Researcher: The target is a bacterial transcriptional antiterminator: MDSYRPIACDLHDYLEIACLYRYRLLLELEDGVRFEAEARTTHTRAVRPGGGKEEYLEVAVEGATLLLRLDRLLAITALTEAALFGRIRLREEACSRASGMPSSHLGN

The starting binder is an antibody Fv: VH: QVQLVQSGAEVKKPGASVKVSCKAFGYDFTNSSIHWVRQAPGQGLEWVGWIIIFAGMTNYAQKFQGRVTMTRDTSISTAYMELSRLRSDDTAVYYCARHDVARPITDIWGQGTMVTVSS VL: DIQMTQSPSSVSASVGDRVTIACRASESVGNKLNWYQQRPGKAPQLLIYAATNLGSGVPSRFSGSGSGTDFTLTINSLQPEDFATYYCQQYLAARRTFGGGTKLEIK

In silico complex, binder last:
Amino acid sequence: MDSYRPIACDLHDYLEIACLYRYRLLLELEDGVRFEAEARTTHTRAVRPGGGKEEYLEVAVEGATLLLRLDRLLAITALTEAALFGRIRLREEACSRASGMPSSHLGN
Amino acid sequence: QVQLVQSGAEVKKPGASVKVSCKAFGYDFTNSSIHWVRQAPGQGLEWVGWIIIFAGMTNYAQKFQGRVTMTRDTSISTAYMELSRLRSDDTAVYYCARHDVARPITDIWGQGTMVTVSS
Amino acid sequence: DIQMTQSPSSVSASVGDRVTIACRASESVGNKLNWYQQRPGKAPQLLIYAATNLGSGVPSRFSGSGSGTDFTLTINSLQPEDFATYYCQQYLAARRTFGGGTKLEIK
């Protein structure tokens, strides 16, 4: 089992928006696969005690549910008309490397 | 040109298996889904299942669970449907189709493959 | 599974007539409902998608209506090429289901 690597903290807001409005997304996986799906919700799963947590995006494809580990997504692109964002890369340095500077857009 | 081309007609005996191919041309096969639909002579359309190509993920109609297997080979842009333990009421034309339910574009159907099951 | 019931199973009509075909779902499918036309000896072709939208190249004499559980296909001023079998299909559920079909015959 590969160790889970969290995405940057501020990127969670884009996933919340996509799920709230059920955006149609283009999903780009690390292996080069690209496909479209409807955003549904996120999940957090506790790994073995002391192992941390894994996060997943639940999407619908052809009406069936698919769970995608967030650390295996390269990017998401909102395809829904009038969406609040375009293409967002999820594979960036974790927000803890942003050196304790909280995101000013979200307040503290 | 965008099209789906299916393998030729098959005649099988009860208890045998059949594997029908569906080759895609002119579009991004990997970022798509293929549906299989059959039609017995003089009867209506019956959905058999689908395959999401990039994932190899399948979903089958309940009556075909355990007898149908849908696969694909992305290197040759080809989807397959295999139906096992054939019986006479499996005699039908089998269609493959590409549906883009996220983008309501004209759907594309193969020409159909007649499978006849007789003793 | 979601059951799709079409009525009538067949209808005889003349060129120029107006025909209405019904499709009922056993539970709500929202607008996730297609209509297909199948001429004898041919593969089906998409006629209406998302309950109300005409497929590419489909004449305006065709229209779809309804949502939820009750859907209608209407053909105004029938033409000779419209004598075919019509199917509804729900695509809300992963397991798709077709209606039983409505055969439209020349009177």

How does it sit?

Modeller: Every structure and outcome here comes from prediction, with nothing measured. H: and L: mark the binder's heavy and light chains, each numbered sequentially; unprefixed residues are the target's.

The Fv sits over a target loop and neighbouring strands. The loop's E62 takes hydrogen bonds from H:S33 and H:H35, while L:R96 forms a salt bridge with it and bonds to its backbone. H:W50 lies against E62 and A64, H:I52 against V61 and E62, H:F54 against V33 and F35, and L:A94 against A64.

Researcher: What do H:H99F and H:V101L do in CDR-H3? Both old residues only graze E62.

Modeller: The mutant ranks better and becomes the baseline, the design to build on and compare with. Both new side chains rest against E62, and H:L101 forms a backbone-to-backbone hydrogen bond with E36. A closer fit may explain the gain, though this pair cannot apportion credit.

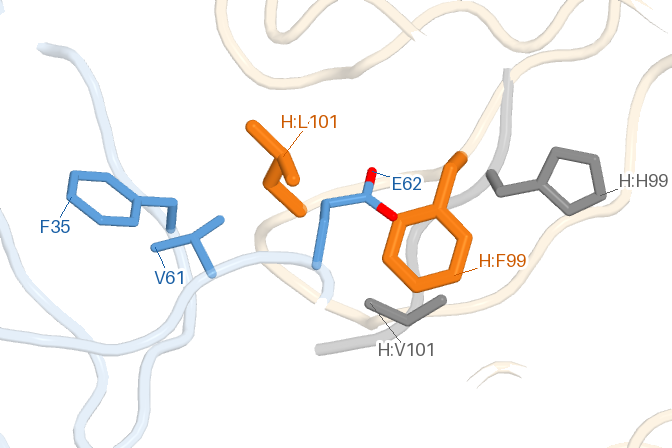
H:V101L and H:H99F near F35, V61 and E62, with the old binder laid onto the new pose, old side chains gray, new ones orange and target residues blue. Each close-up shows one of several predicted models, with close polar atoms joined by dashes; only those that persist from model to model count as bonds in the text.

Researcher: And L:A94I, where the CDR-L3 alanine touches A64?

Modeller: It ranks far worse, and the binder cannot be placed reliably. There is probably too little room beside the target loop for isoleucine.

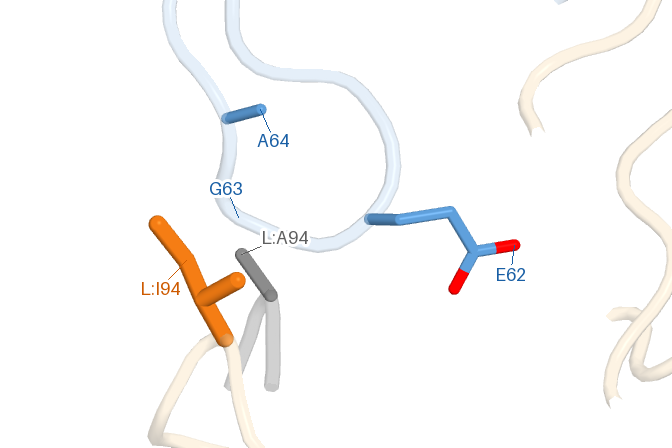
L:A94I beside target E62, G63 and A64.

Researcher: H:H35 and L:R96 both bond to E62. What about H:H35Y with L:R96Q?

Modeller: Together they are predicted to destabilize the complex greatly, leaving no trustworthy pose. Glutamine lacks the charge to pair with E62, and tyrosine may crowd it; either could be responsible.

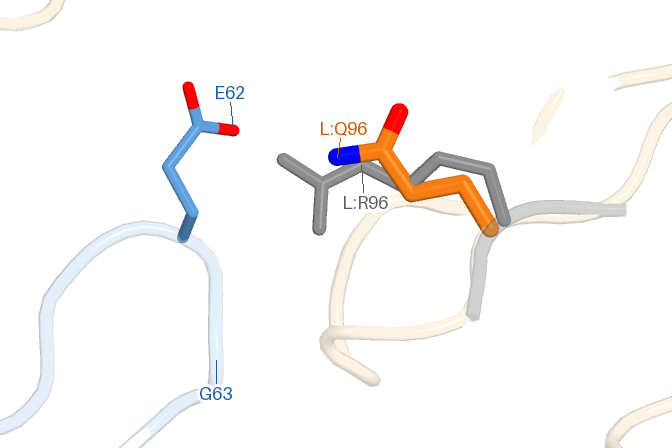
L:R96Q near E62 and G63, with the mutant laid onto the earlier pose.

Researcher: How does H:P104L fare? That CDR-H3 proline lies against E36.

Modeller: It ranks better and is carried forward. Leucine also meets E36, so the contacts leave the gain unexplained, though removing proline may let the loop settle.

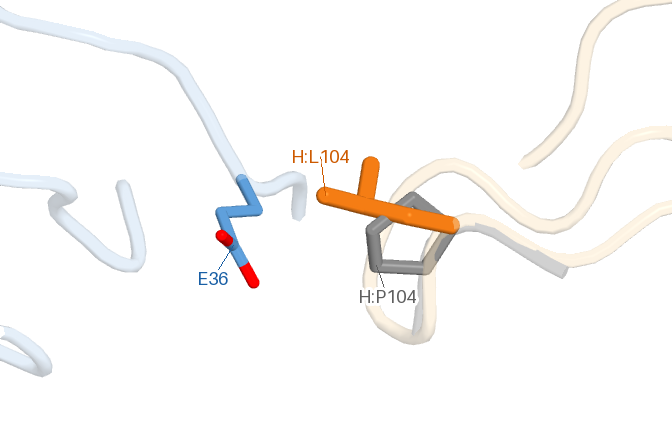
H:P104L beside target E36.

Researcher: Nearby, H:A102 brushes L26, R34, F35 and E36. What does H:A102V do?

Modeller: This change is predicted to stabilize the complex and joins the baseline. Valine sits against R34, perhaps using its extra carbons to reach the arginine's aliphatic stem.

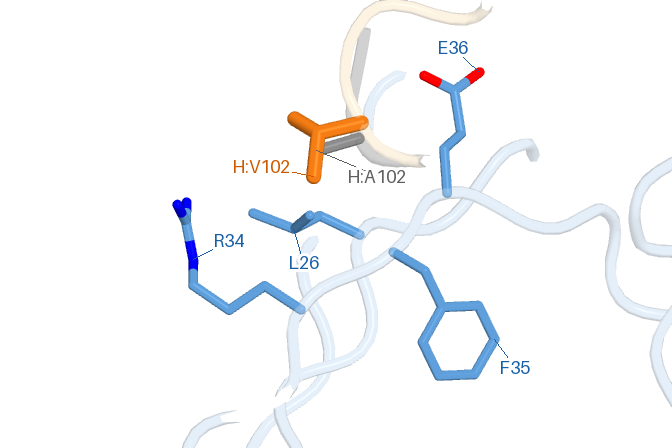
H:A102V with target L26, R34, F35 and E36.

Researcher: What about H:S33T with H:F99R? The serine hydrogen-bonds to E62, and the phenylalanine leans on it.

Modeller: The mutant ranks worse. Threonine keeps the hydrogen bond and arginine adds a salt bridge, but H:H35 loses its bond to E62. The newcomers may disturb the arrangement around that glutamate.

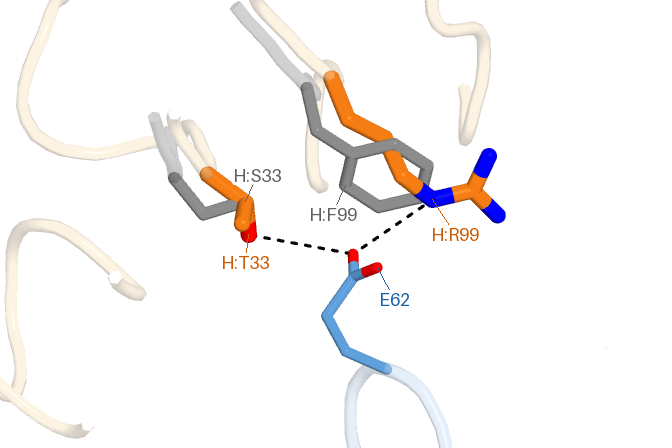
H:S33T and H:F99R around target E62.

Researcher: And H:F99R alone, replacing that ring against E62?

Modeller: It ranks about level, so phenylalanine stays. Arginine contacts E62 and forms the salt bridge, but E62 loses its bonds from H:S33 and H:H35 and its contact with H:W50. Gains and losses seem to cancel, which suggests H:S33T contributed to the pair's decline.

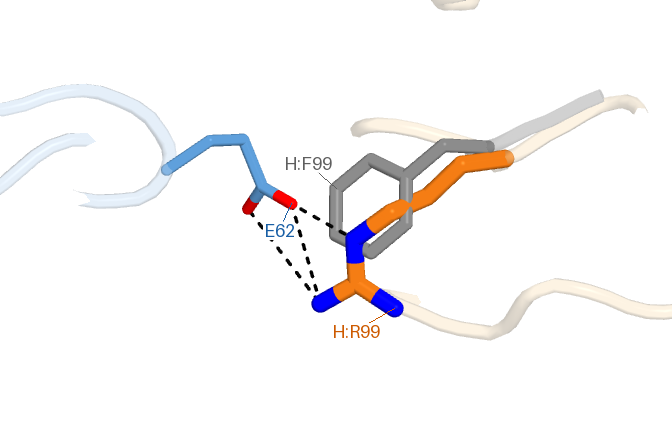
H:F99R beside target E62.

Researcher: Take H:M57L with L:G30S. The CDR-H2 methionine touches L66, while the CDR-L1 glycine has no consistent target partner.

Modeller: The ranking hardly moves, and neither change is kept. Leucine only skims A64 and T65, serine finds no partner, and L:R96 loses its packing against E62. Why those losses cost so little is unclear.

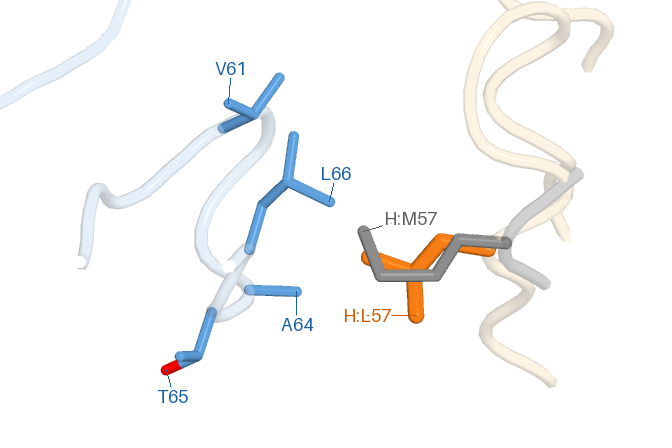
H:M57L with target V61, A64, T65 and L66.

Researcher: What of H:I52T with L:R96K? The isoleucine meets V61 and E62, and the arginine pairs with E62.

Modeller: This mutant ranks far worse, with no dependable placement. Threonine offers less nonpolar surface, and lysine keeps the charge without arginine's hydrogen-bonding geometry. Either loss might matter.

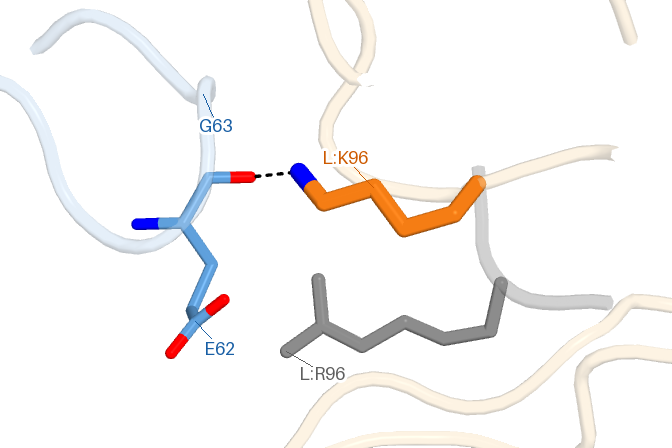
L:R96K beside target E62 and G63.

Researcher: Suppose H:A55W, where alanine lightly touches L66, accompanies L:R96N at that same E62 partner.

Modeller: A large destabilization is predicted, and the pose is uncertain. Asparagine cannot supply the salt bridge, a plausible cause, but the bulky tryptophan's share is unknown.

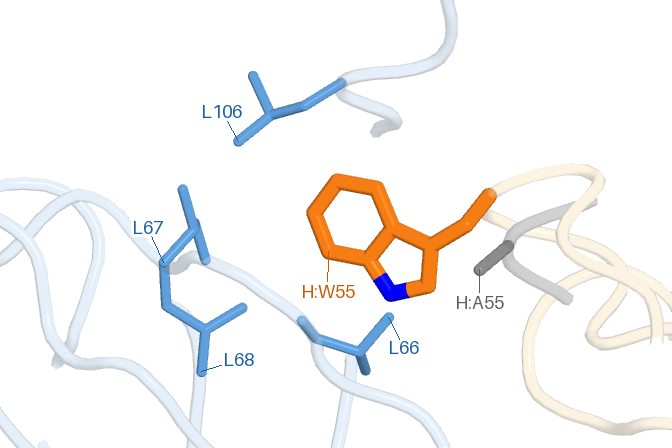
H:A55W with target L66, L67, L68 and L106.

Researcher: H:L101 contacts F35 and E62 and bonds to the E36 backbone. What does the reversal H:L101V do?

Modeller: It ranks far worse and yields no reliable pose. This isolates leucine's value in the current baseline: valine, shorter and branched nearer the backbone, probably cannot fill the same space.

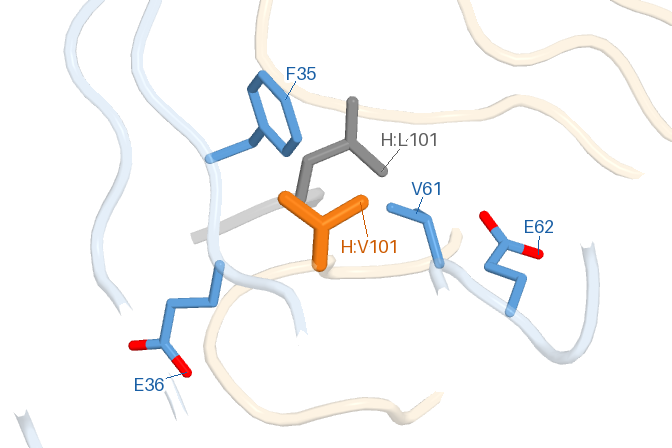
H:L101V with target F35, E36, V61 and E62.

Researcher: How about H:S33R with L:A93R? The serine bonds to E62, which the alanine just brushes.

Modeller: The pair is predicted to destabilize the complex severely, and no clear placement emerges. Despite their complementary charge, two long arginines may not fit around an already surrounded glutamate.

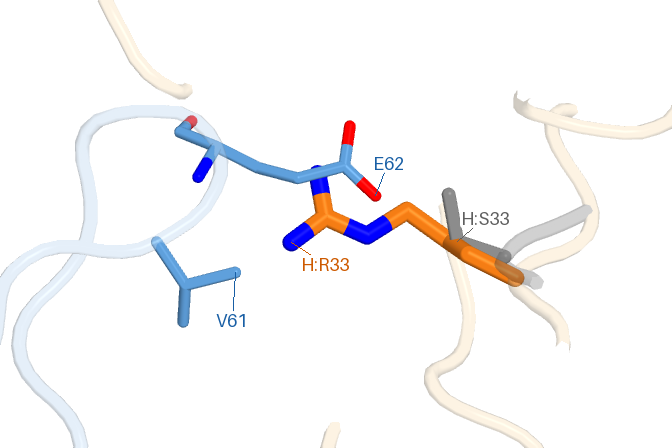
H:S33R near V61 and E62, with the mutant laid onto the earlier pose.

Researcher: In CDR-H2, H:M57 rests on L66 and H:N59 grazes A64. What follows from H:M57Q with H:N59D?

Modeller: A worse ranking. Glutamine trades the L66 contact for a hydrogen bond to the T65 backbone, aspartate makes no lasting contact, and H:W50 comes away from E62. Lost nonpolar contact or added negative charge near E62 could explain it.

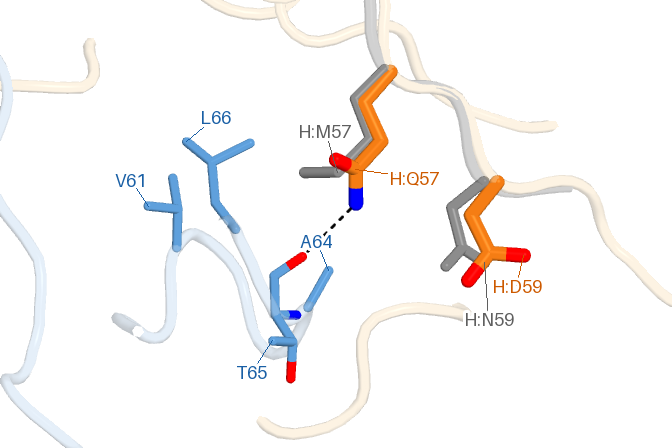
H:M57Q and H:N59D with target V61, A64, T65 and L66.

Researcher: H:F54 now nestles among L29, V33, F35 and L66. What does H:F54L do?

Modeller: It ranks far worse, without a credible pose. Leucine is hydrophobic too, so this patch on the strands seems to need the ring's breadth or flatness.

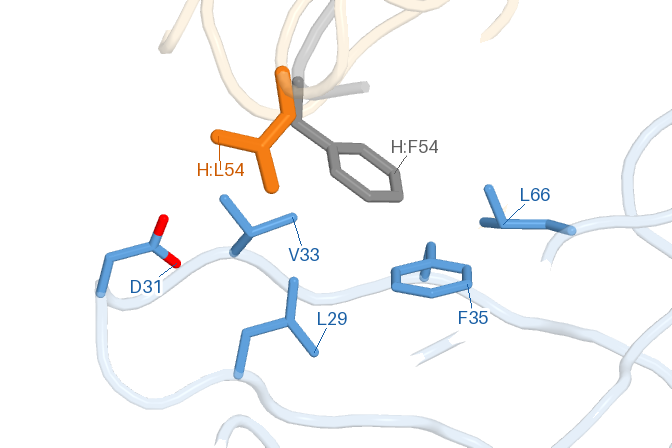
H:F54L near L29, D31, V33, F35 and L66, with the mutant laid onto the earlier pose.

Researcher: And H:L101F, at the leucine that meets F35, E62 and the E36 backbone?

Modeller: The prediction is a much less stable complex. Phenylalanine still touches F35 and E62, but the backbone bond disappears and H:I52 loses V61. The ring may wedge the surfaces apart; with valine also faring badly, the site appears selective for size and shape.

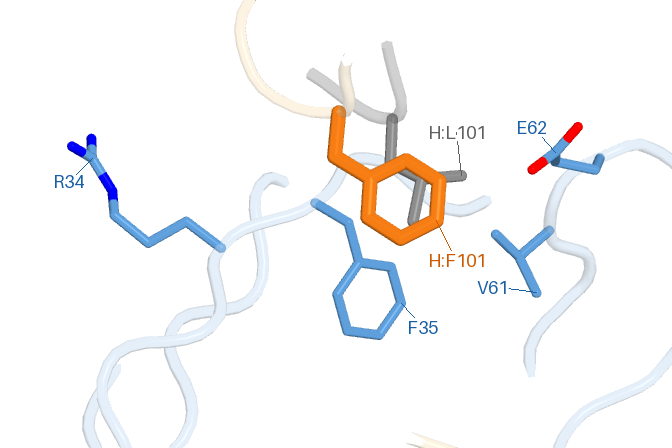
H:L101F with target R34, F35, V61 and E62.

Researcher: What about H:F54M, replacing the ring on L29, V33, F35 and L66?

Modeller: That ranks far worse, leaving the binder's position unresolved. Flexible methionine, like leucine, presumably cannot cover the patch as a rigid aromatic ring does.

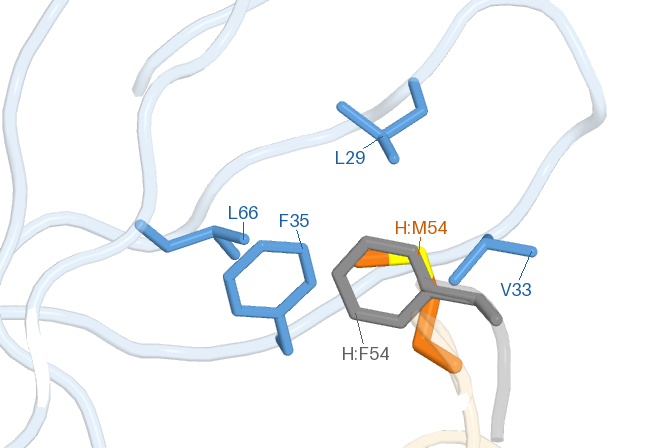
H:F54M with target L29, V33, F35 and L66.

Researcher: Consider H:D28T with H:I52L. The CDR-H1 aspartate has no regular target contact, and the isoleucine touches V61 and E62.

Modeller: They are predicted to stabilize the complex, and both enter the baseline. Threonine also lacks a partner, and leucine retains only V61. The contacts offer no clear explanation; a better fit at V61 or one less negative charge might help.

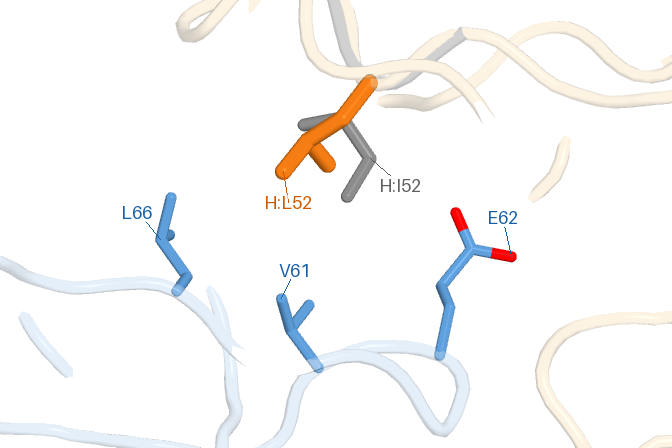
H:I52L with target V61, E62 and L66.

Researcher: H:W50 lies across E62 and A64. How does H:W50H compare?

Modeller: It ranks worse, so tryptophan stays. Histidine touches E62 and hydrogen-bonds to it, but loses A64. Packing also lapses between H:M57 and L66, L:A94 and G63, and L:R96 and E62, suggesting the larger ring supports its neighbours.

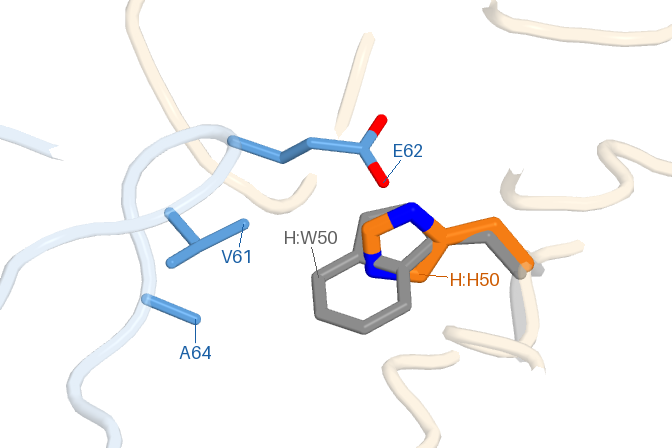
H:W50H with target V61, E62 and A64.

Researcher: Which design ranks best overall?

Modeller: The one carrying H:D28T, H:I52L, H:H99F, H:V101L, H:A102V and H:P104L. It ranks far better than the start, and its confidently predicted interface also includes a hydrogen bond from H:N31 to the R34 backbone.

Its sequence is: VH: QVQLVQSGAEVKKPGASVKVSCKAFGYTFTNSSIHWVRQAPGQGLEWVGWILIFAGMTNYAQKFQGRVTMTRDTSISTAYMELSRLRSDDTAVYYCARFDLVRLITDIWGQGTMVTVSS VL: DIQMTQSPSSVSASVGDRVTIACRASESVGNKLNWYQQRPGKAPQLLIYAATNLGSGVPSRFSGSGSGTDFTLTINSLQPEDFATYYCQQYLAARRTFGGGTKLEIK

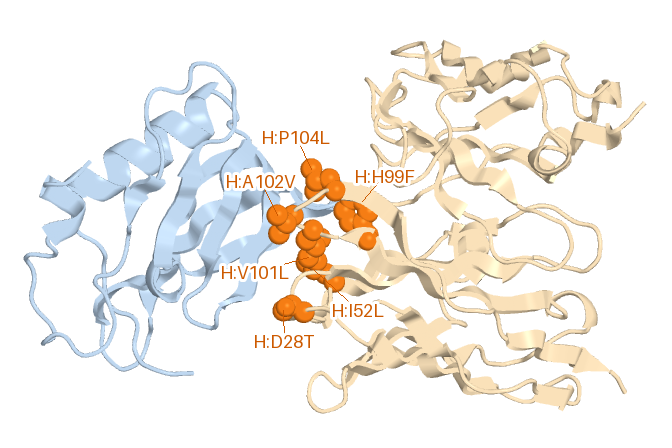
The whole final complex, with the target pale blue, the binder pale orange and side chains that differ from the start as orange spheres.

Researcher: What does this target want from a binder?

Modeller: The predictions favor holding E62 with H:S33, H:H35 and L:R96, enclosed by H:W50 and H:F99, although arginine does about as well at H:99. Every mutant replacing L:R96 ranks far worse, but each carries a second change.

Along the strands, they favor nonpolar side chains of particular shapes: phenylalanine at H:54 on the hydrophobic patch, leucine at H:101 with its backbone bond to E36, valine at H:102 against R34, and leucine at H:104 against E36. Leucine or isoleucine at H:52 covers V61, and small alanine suits L:94 beside the loop.

They argue against removing the ring at H:54, shrinking H:W50, resizing H:L101 or adding bulk at L:94. An extra salt bridge or hydrogen bond brings no predicted gain here when it displaces existing contacts.